Q: What is the target, and where is its site?

A: It is a bacterial YlxR domain-containing protein. The site is mostly helical, with adjoining strands and loops.

Q: The target sequence is MPGPVRTCISCRAKKHPNELIRFNLDADHSLTINARARTGRSFYICQNRDCLNSATAKDACRVLKSPVTAEALATAIQNPLCQQR

The binder, a nanobody, starts as DVQLVESGGGLVQAGGSLRLSCAASGFTFSDSSMYWGRQAPGKGREWVSGISSDGSSTAYASSVKGRFTISRDNAKNTLYLQMNNLKPEDTALYYCVKLEIRIGPGGRVRILESYWGQGTQVTVSS

A model of the two together, with the target as the first chain:
Amino acid sequence: MPGPVRTCISCRAKKHPNELIRFNLDADHSLTINARARTGRSFYICQNRDCLNSATAKDACRVLKSPVTAEALATAIQNPLCQQR
Amino acid sequence: DVQLVESGGGLVQAGGSLRLSCAASGFTFSDSSMYWGRQAPGKGREWVSGISSDGSSTAYASSVKGRFTISRDNAKNTLYLQMNNLKPEDTALYYCVKLEIRIGPGGRVRILESYWGQGTQVTVSS
């Protein structure tokens, strides 16, 4: 299908952005979840428990090209786990 | 026994500010990631903002980024949420949450059950 696709850092599936959760690294080094527009790099994870629970800080760091600790990742993925869509 | 006691809620006009506090006990606060959750009447729980154990990493829901600031004081075992430019849609019961996690190879994160406080009510008048 035409249109942009993004890759889940956990399962490596390519999906449309509306099937994924976006994690954006802001200039103040905080993560913002599902922001509509922003500058900076993002990583994506499928909206399911298996992919959220298999995400690694190593993969997030690689995609962001910036340090991300396991705690920082854990903090951010609580958003979709706390509130199921 | 994990205990989380929220305070600082109240009634405020739209555009106003509040600072929430959460007094934590029964665990090593400085070793735990924490977050604020909220629940509006008739809706599910919503994650608002999280912070790492040493305070060096923060994350925000897009609906509050730029308006809310999470912080912690590990010497006082206290978690904070500074809420500015409040909107009627911010009306909710706000909960302090202790995160249970397991960290594996490569920094793999597995989220376990969380501990929730009783909450503090924030009401923003339109």
């Amino acid at each position: 299908m035409p249109g942009p696709v993004r890759t889940c850092i956990s399962c490596r599936a390519k999906k449309h952005p509306n099937e994924l959760i976006r994690f954006n690294l802001d200039a103040d080094h905080s993560l913002t979840i599902n922001a509509r527009a922003r500058t900076g790099r993002s990583f994506y994870i499928c909206q399911n428990r298996d992919c959220l629970n298999s995400a690694t800080a190593k993969d997030a760091c690689r995609v962001l090209k910036s340090p991300v600790t396991a705690e920082a990742l854990a903090t951010a993925i609580q958003n979709p786990l706390c509130q199921q869509r | 026994d994990v205990q989380l006691v929220e305070s600082g809620g109240g009634l405020v006009q739209a555009g106003g500010s509040l600072r929430l506090s959460c007094a934590a006990s029964g665990f090593t606060f400085s070793d735990s990631s924490m977050y604020w959750g909220r629940q509006a009447p008739g809706k599910g729980r919503e994650w608002v903002s999280g912070i790492s154990s040493d305070g060096s990493s923060t994350a925000y829901a897009s609906s509050v980024k730029g308006r809310f600031t999470i912080s912690r004081d590990n010497a006082k075992n206290t978690l904070y949420l500074q809420m500015n430019n409040l909107k009627p849609e911010d009306t909710a019961l706000y909960y302090c949450v202790k995160l249970e996690i397991r960290i594996g190879p490569g920094g793999r994160v597995r989220i376990l059950e969380s501990y929730w406080g009783q909450g503090t009510q924030v009401t923003v008048s339109s």

How should I read the results?

A: All structures and binding effects here are computed predictions, not measurements. Numbering runs sequentially along each chain, without an antibody scheme. Changes are always in the nanobody, and each mutant is compared with the current lead, initially the starting design.

Q: The first mutant combines Ala59 to Asp in CDR2 with Leu99 to Thr, Gly107 to Leu and Val109 to Lys in CDR3. What happens?

A: Ala59 rests on target Leu31 and Ala76, Leu99 on target Gln78, and Val109 on target Ala70, Leu73 and Ala74. Gly107 shares a backbone hydrogen bond with target Ala57. The mutant is predicted to impair binding severely, and no reliable pose emerges. Placing two charges against nonpolar surfaces may be costly, though no change is isolated.

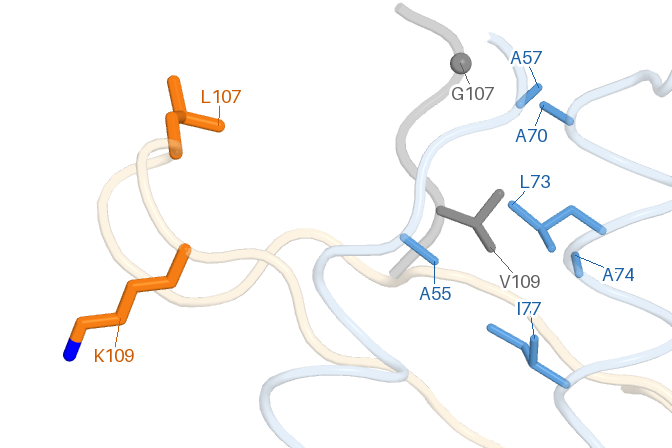
Val109 to Lys and Gly107 to Leu, overlaid on the lead's pose near target Ala57, Ala70, Leu73 and Ala74, with old side chains gray, new ones orange and target residues blue. Only one of the repeated predictions is pictured each time, with dashes for its possible hydrogen bonds; the description keeps to bonds found in a majority of the models.

Q: What about Ser57 to Leu with Gly106 to Met?

A: Ser57 in CDR2 touches target Ala72, and Gly106 in CDR3 bonds backbone to backbone with target Lys58. The predicted effect is negative. Leu57 adds contacts with target His29 and Leu31, but positions 106 and 107 both lose their backbone bonds, which may outweigh that gain.

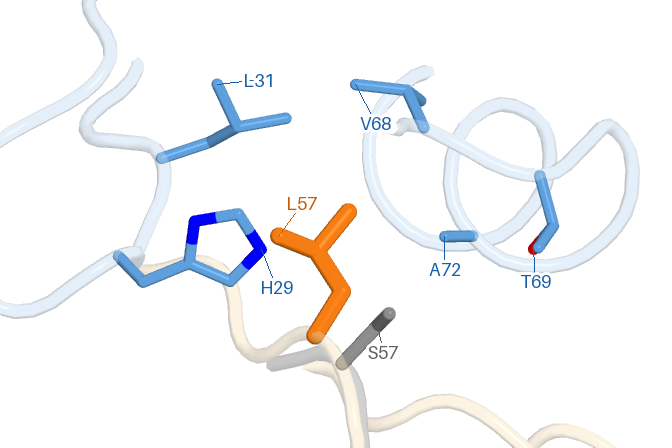
Ser57 to Leu beside target His29, Leu31 and Ala72.

Q: And Thr58 to Asp with Gly107 to Ser?

A: Thr58 in CDR2 and Gly107 form backbone hydrogen bonds with target Leu31 and Ala57, respectively. The predicted effect is strongly negative, leaving the pose uncertain. Aspartate tends to suit strand pairing poorly, and serine may restrict a turn that glycine allows.

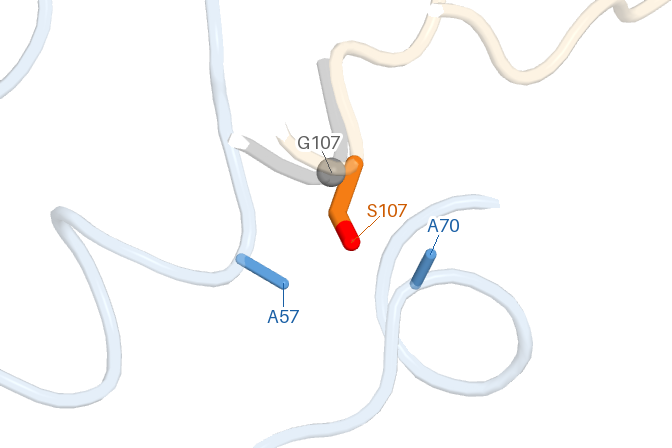
Gly107 to Ser near target Ala57 and Ala70.

Q: How does Leu99 to Phe fare alone?

A: Leu99 lies against target Gln78. This change is predicted to impair binding greatly, with no dependable pose. A rigid ring probably does not fit the space leucine occupies.

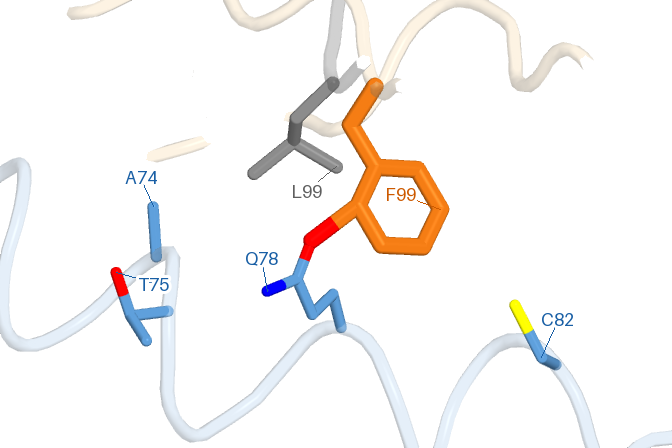
Leu99 to Phe among target Ala74, Thr75, Gln78 and Cys82.

Q: Suppose we combine Tyr35 to Leu, Pro105 to Leu, Gly106 to Thr and Gly107 to Asp?

A: Tyr35 in CDR1 leans on target Gln78, Pro105 grazes target Thr56, and the glycines bond to the target backbone. The set is predicted to impair binding. Leu35 meets target Thr75 and Gln78, but Leu105 finds no lasting contact and both backbone bonds disappear. Replacing a proline and two glycines may reshape the CDR3 tip.

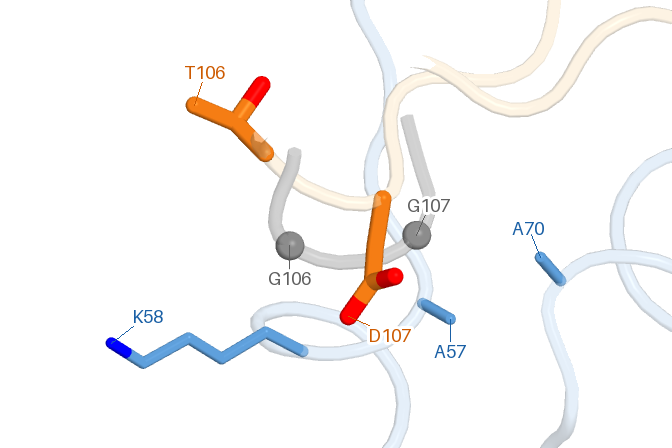
Gly107 to Asp and Gly106 to Thr near target Ala57, Lys58 and Ala70.

Q: What comes of Tyr35 to Pro with Ala59 to Ile?

A: Tyr35 contacts target Gln78, and Ala59 target Leu31 and Ala76. Here the predicted effect is negative. Pro35 keeps its contact and Ile59 also reaches target Ile33 and Thr75, but nanobody Ser62 loses its backbone bond to target Ile33. Isoleucine may wedge the chains apart, or proline may distort its strand.

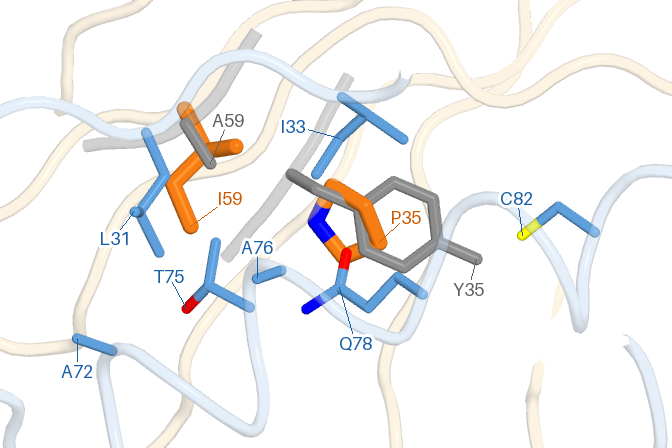
Ala59 to Ile and Tyr35 to Pro near target Leu31, Ile33, Ala76 and Gln78.

Q: And Tyr35 to Phe with Ile103 to Met?

A: Tyr35 sits against target Gln78, and Ile103 in CDR3 against target Ala70. The pair is predicted to impair binding. Both contacts survive, but Gly106 loses its backbone bond and nanobody Arg108 leaves target Thr56. The missing hydroxyl or the more flexible methionine could be responsible.

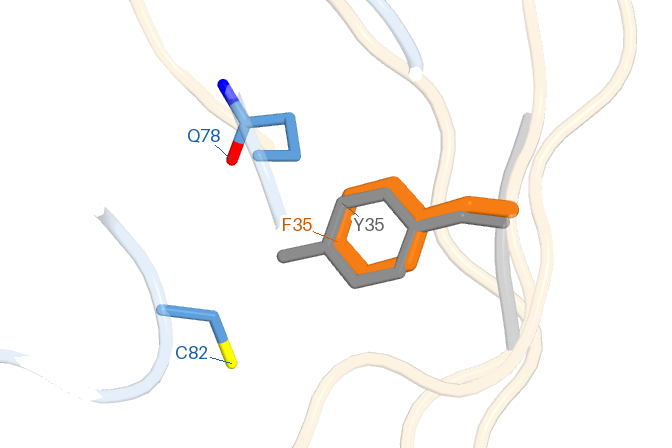
Tyr35 to Phe beside target Gln78 and Cys82.

Q: What about Ser33 to His, Tyr35 to Val, Ser53 to Tyr and Thr58 to Asp?

A: Ser33 in CDR1 and Ser53 in CDR2 both hydrogen-bond to target Glu71. Tyr35 touches target Gln78, and Thr58 pairs with target Leu31. The predicted effect is sharply negative, and no convincing pose remains. Two rings may crowd the glutamate, although the other changes could contribute.

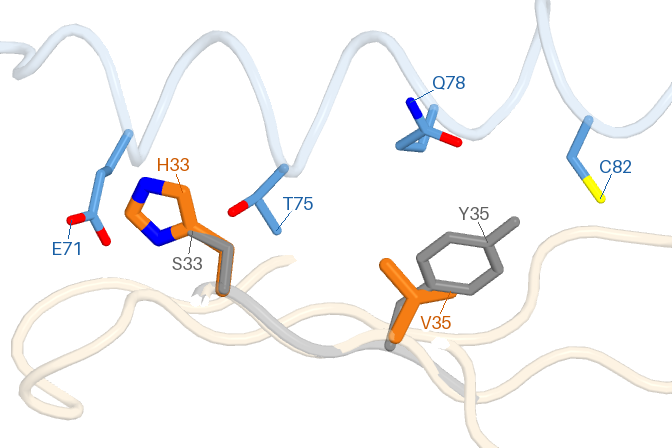
Ser33 to His and Tyr35 to Val, overlaid on the lead's pose near target Glu71, Thr75 and Gln78.

Q: What does Ile101 to Phe do?

A: Ile101 in CDR3 rests on target Ala74. The change is predicted to improve binding, and this mutant becomes the current lead. Phe101 covers target Glu71 as well as Ala74, whose small side chain probably leaves room for a broad ring. The backbone bonds of Gly106 and Gly107 vanish, so they appear dispensable.

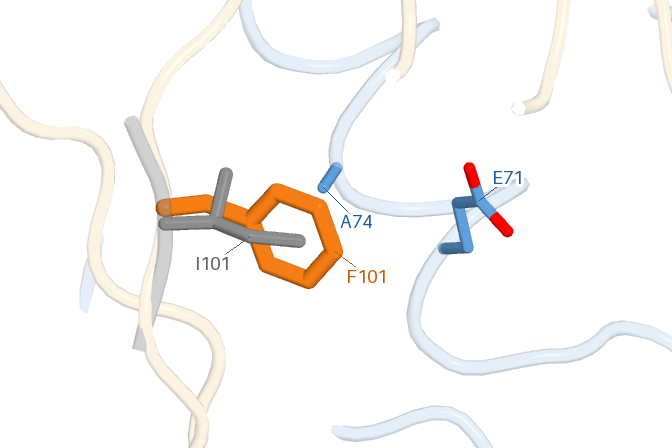
Ile101 to Phe beside target Glu71 and Ala74.

Q: How about Ser52 to Thr with Gly106 to Lys?

A: Ser52 in CDR2 touches target Glu71, while Gly106 now only brushes target Thr56. The predicted effect is positive, so both changes enter the current lead. Thr52 also reaches target Ala72, which nanobody Ser57 largely releases, and Lys106 stays peripheral. Threonine's extra methyl may fill a gap, but neither change is tested alone.

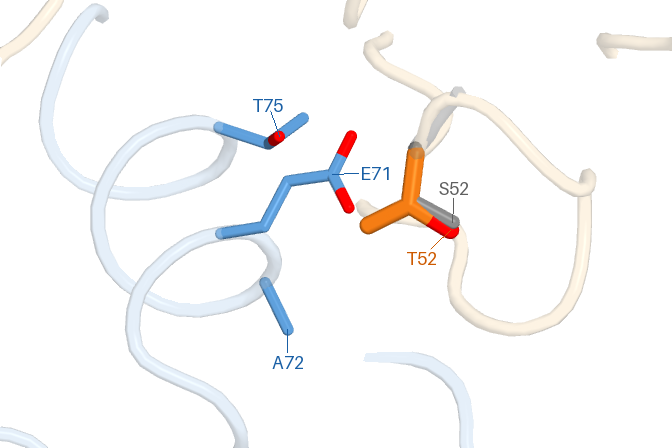
Ser52 to Thr near target Glu71, Ala72 and Thr75.

Q: And Ser33 to Arg with Val109 to Tyr?

A: Ser33 hydrogen-bonds to target Glu71. Val109 nestles against target Ala70, Leu73 and Ala74, and now bonds to the backbone of target Ala55. Together they are predicted to impair binding drastically, without a trustworthy pose. Arginine could in principle pair with the glutamate, but either new side chain may be too large.

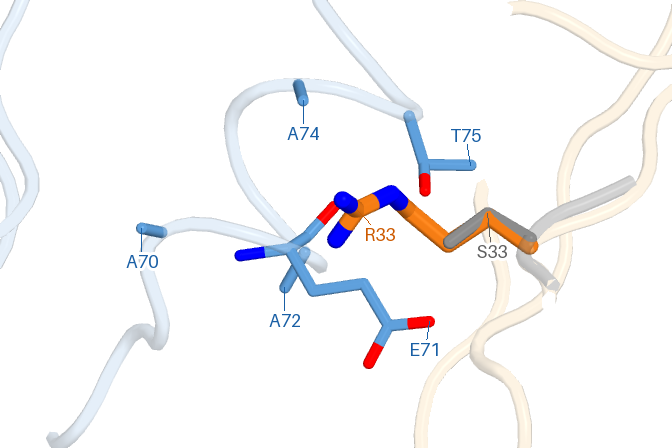
Ser33 to Arg, overlaid on the lead's pose near target Ala70, Glu71 and Thr75.

Q: What follows from Ile103 to Val with Lys106 to Arg?

A: Ile103 contacts target Ala70, and Lys106 skims target Thr56. Predicted binding is essentially unchanged, and the current lead stays. The shorter Val103 nearly loses its contact, Arg106 remains marginal, and nanobody Arg110 gains contact with target Asn53. This edge seems to tolerate conservative changes.

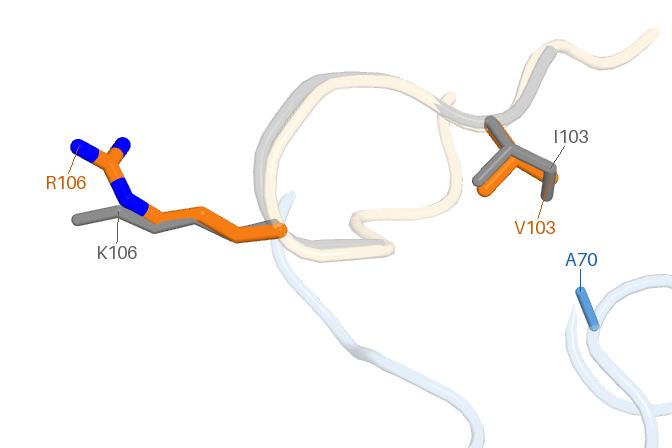
Ile103 to Val and Lys106 to Arg, shown with target Ala70.

Q: And Ile51 to Leu?

A: Ile51 in CDR2 hardly reaches target Thr75. The predicted effect is neutral, and the change is not kept. Leu51 is just as distant, so swapping these similar side chains probably alters little at the interface.

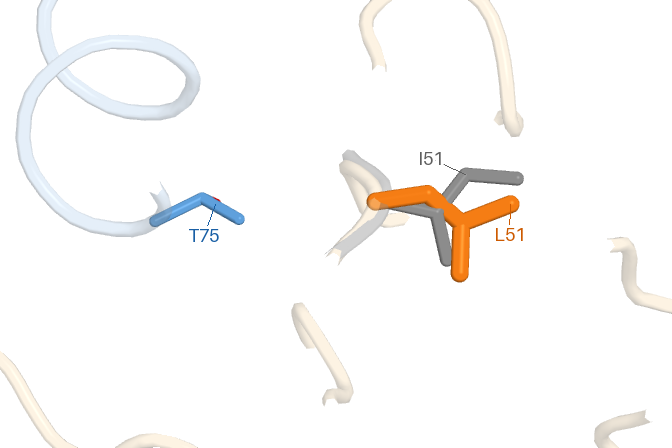
Ile51 to Leu near target Thr75.

Q: What happens with Phe101 to Ile?

A: Phe101 spans target Glu71 and Ala74. Reverting it is predicted to impair binding. Ile101 keeps only Ala74, nanobody Leu99 loses its own contact there, and Val109 loses its backbone bond to target Ala55. The ring may help seat the rest of CDR3.

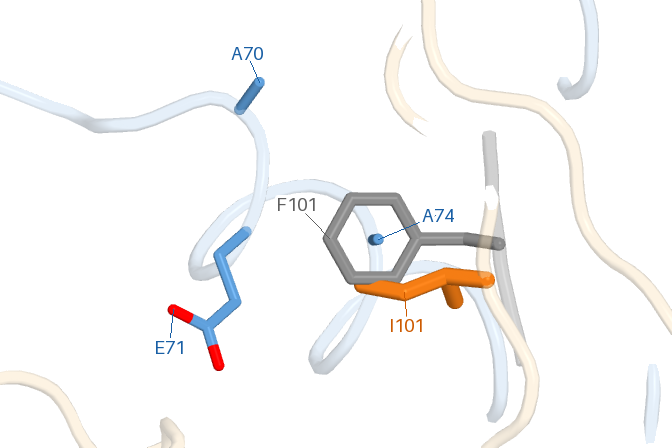
Phe101 to Ile beside target Ala70, Glu71 and Ala74.

Q: What about Ser53 to Asp?

A: Ser53 hydrogen-bonds to target Glu71 through both backbone and side chain. The predicted effect is negative and large. Asp53 still touches the glutamate, but both bonds are gone and two negative charges sit close together. Repulsion likely compounds the loss of a hydrogen-bond donor.

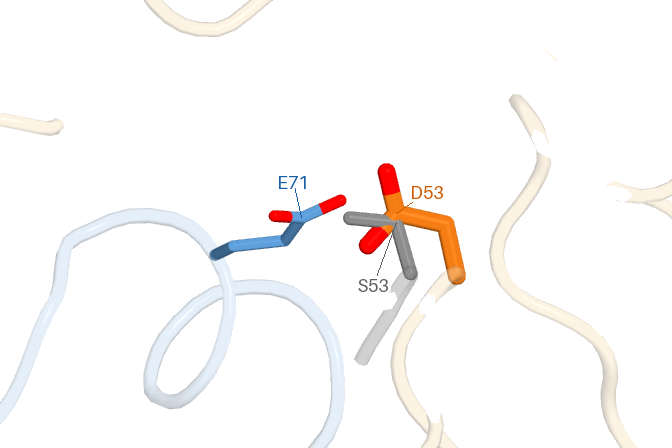
Ser53 to Asp beside target Glu71.

Q: Take Ser33 to Asp, Ile51 to Val, Phe101 to Tyr and Ser114 to Pro together. What results?

A: Ser33 bonds to target Glu71, and Phe101 covers target Glu71 and Ala74. Ile51 and CDR3's Ser114 only graze target Thr75 and Gln78, respectively. The combination is predicted to impair binding heavily, with no credible pose. Asp33 could repel the glutamate, but the other changes cannot be cleared.

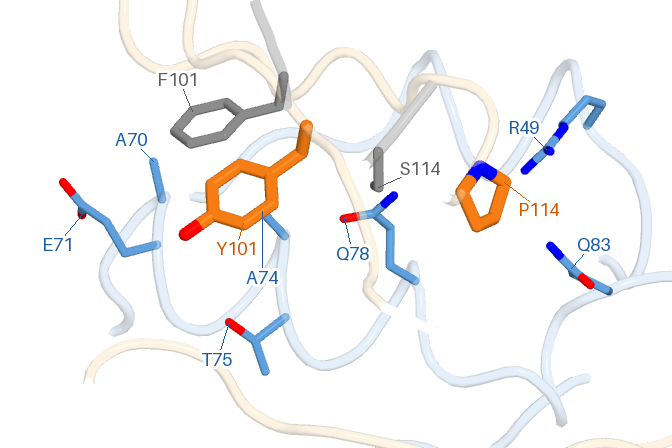
Phe101 to Tyr and Ser114 to Pro near target Glu71, Ala74 and Gln78.

Q: And Ser33 to Thr, Ser57 to Leu, Thr58 to Gln and Ile111 to Val?

A: Ser33 bonds to target Glu71, Ser57 brushes target Ala72, and Thr58 pairs with target Leu31. Ile111 in CDR3 bonds through its backbone to target Asn53 and contacts target Ala74, Ile77 and Leu81. This mutant is predicted to improve binding and becomes the current lead. Thr33 keeps the hydrogen bond and adds target Thr75, Leu57 covers target Leu31 and Ala72, and Gln58 and Val111 preserve their predecessors' contacts. Extra nonpolar packing may explain the gain, though no change is isolated. Leu57's earlier setback may reflect its Met106 partner or the different background.

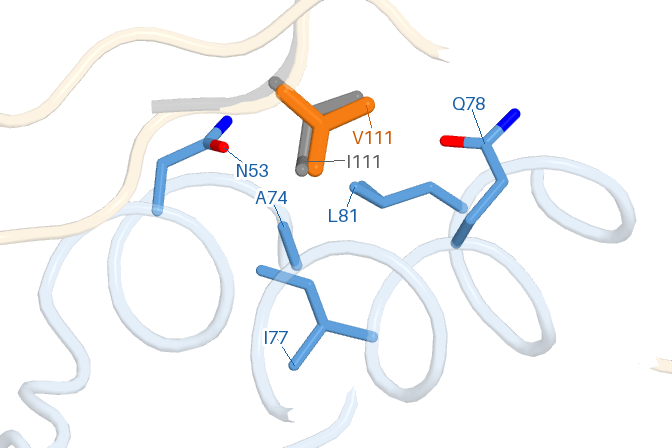
Ile111 to Val among target Asn53, Ala74, Ile77 and Leu81.

Q: What does Phe101 to Val do?

A: Phe101 now lies across target Ala70, Glu71 and Ala74. The predicted effect is negative, so phenylalanine stays. Val101 reaches only Ala74, and nanobody Tyr35 loses a hydrogen bond that it makes to target Gln78 in the current lead. Like isoleucine, valine seems too small to cover this patch.

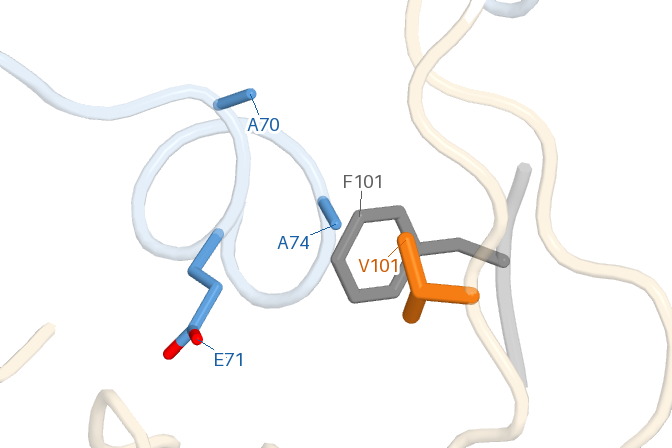
Phe101 to Val beside target Ala70, Glu71 and Ala74.

Q: Which design is best overall?

A: The current lead, carrying Ser33 to Thr, Ser52 to Thr, Ser57 to Leu, Thr58 to Gln, Ile101 to Phe, Gly106 to Lys and Ile111 to Val. It is predicted to improve binding greatly over the start, with a confidently modelled interface.

Its sequence is DVQLVESGGGLVQAGGSLRLSCAASGFTFSDSTMYWGRQAPGKGREWVSGITSDGSLQAYASSVKGRFTISRDNAKNTLYLQMNNLKPEDTALYYCVKLEFRIGPKGRVRVLESYWGQGTQVTVSS

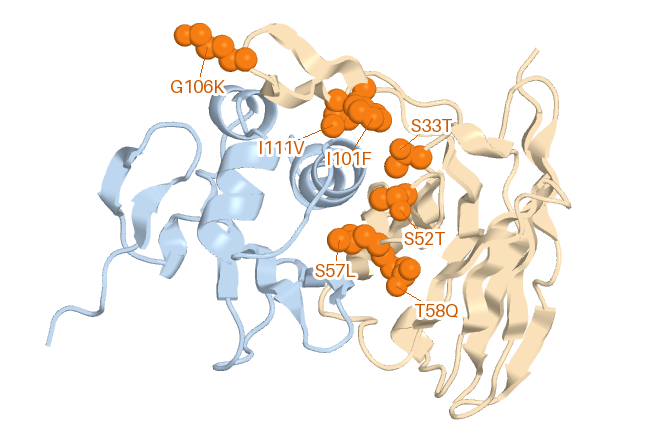
The whole final complex, with the target pale blue, the nanobody pale orange and side chains that differ from the start as orange spheres.

Q: What does this target want from a binder?

A: The predictions favor small hydroxyl side chains at nanobody positions 33 and 53, donating hydrogen bonds to target Glu71. Along the same helix they favor nonpolar cover: phenylalanine at 101, leucine at 99, and compact branched residues at 109 and 111. Thr52 and Leu57 pack around target Ala72, though their benefit appears only in combinations. Nanobody Tyr35 is best kept against target Gln78, but every replacement came with other changes.

The modelled interface also rests on nanobody Trp47 against the helix, backbone bonds from positions 58, 60 and 62 to target Leu31 and Ile33, and salt bridges from nanobody Lys65 to target Asp26 and Asp28. Of these, only position 58 is varied.

The predictions most clearly disfavor aspartate at 53, phenylalanine at 99, and shrinking 101 to isoleucine or valine. Less certainly, they argue against aspartate at 58, replacing Gly107, and bulky or charged residues at 33, 59 and 109.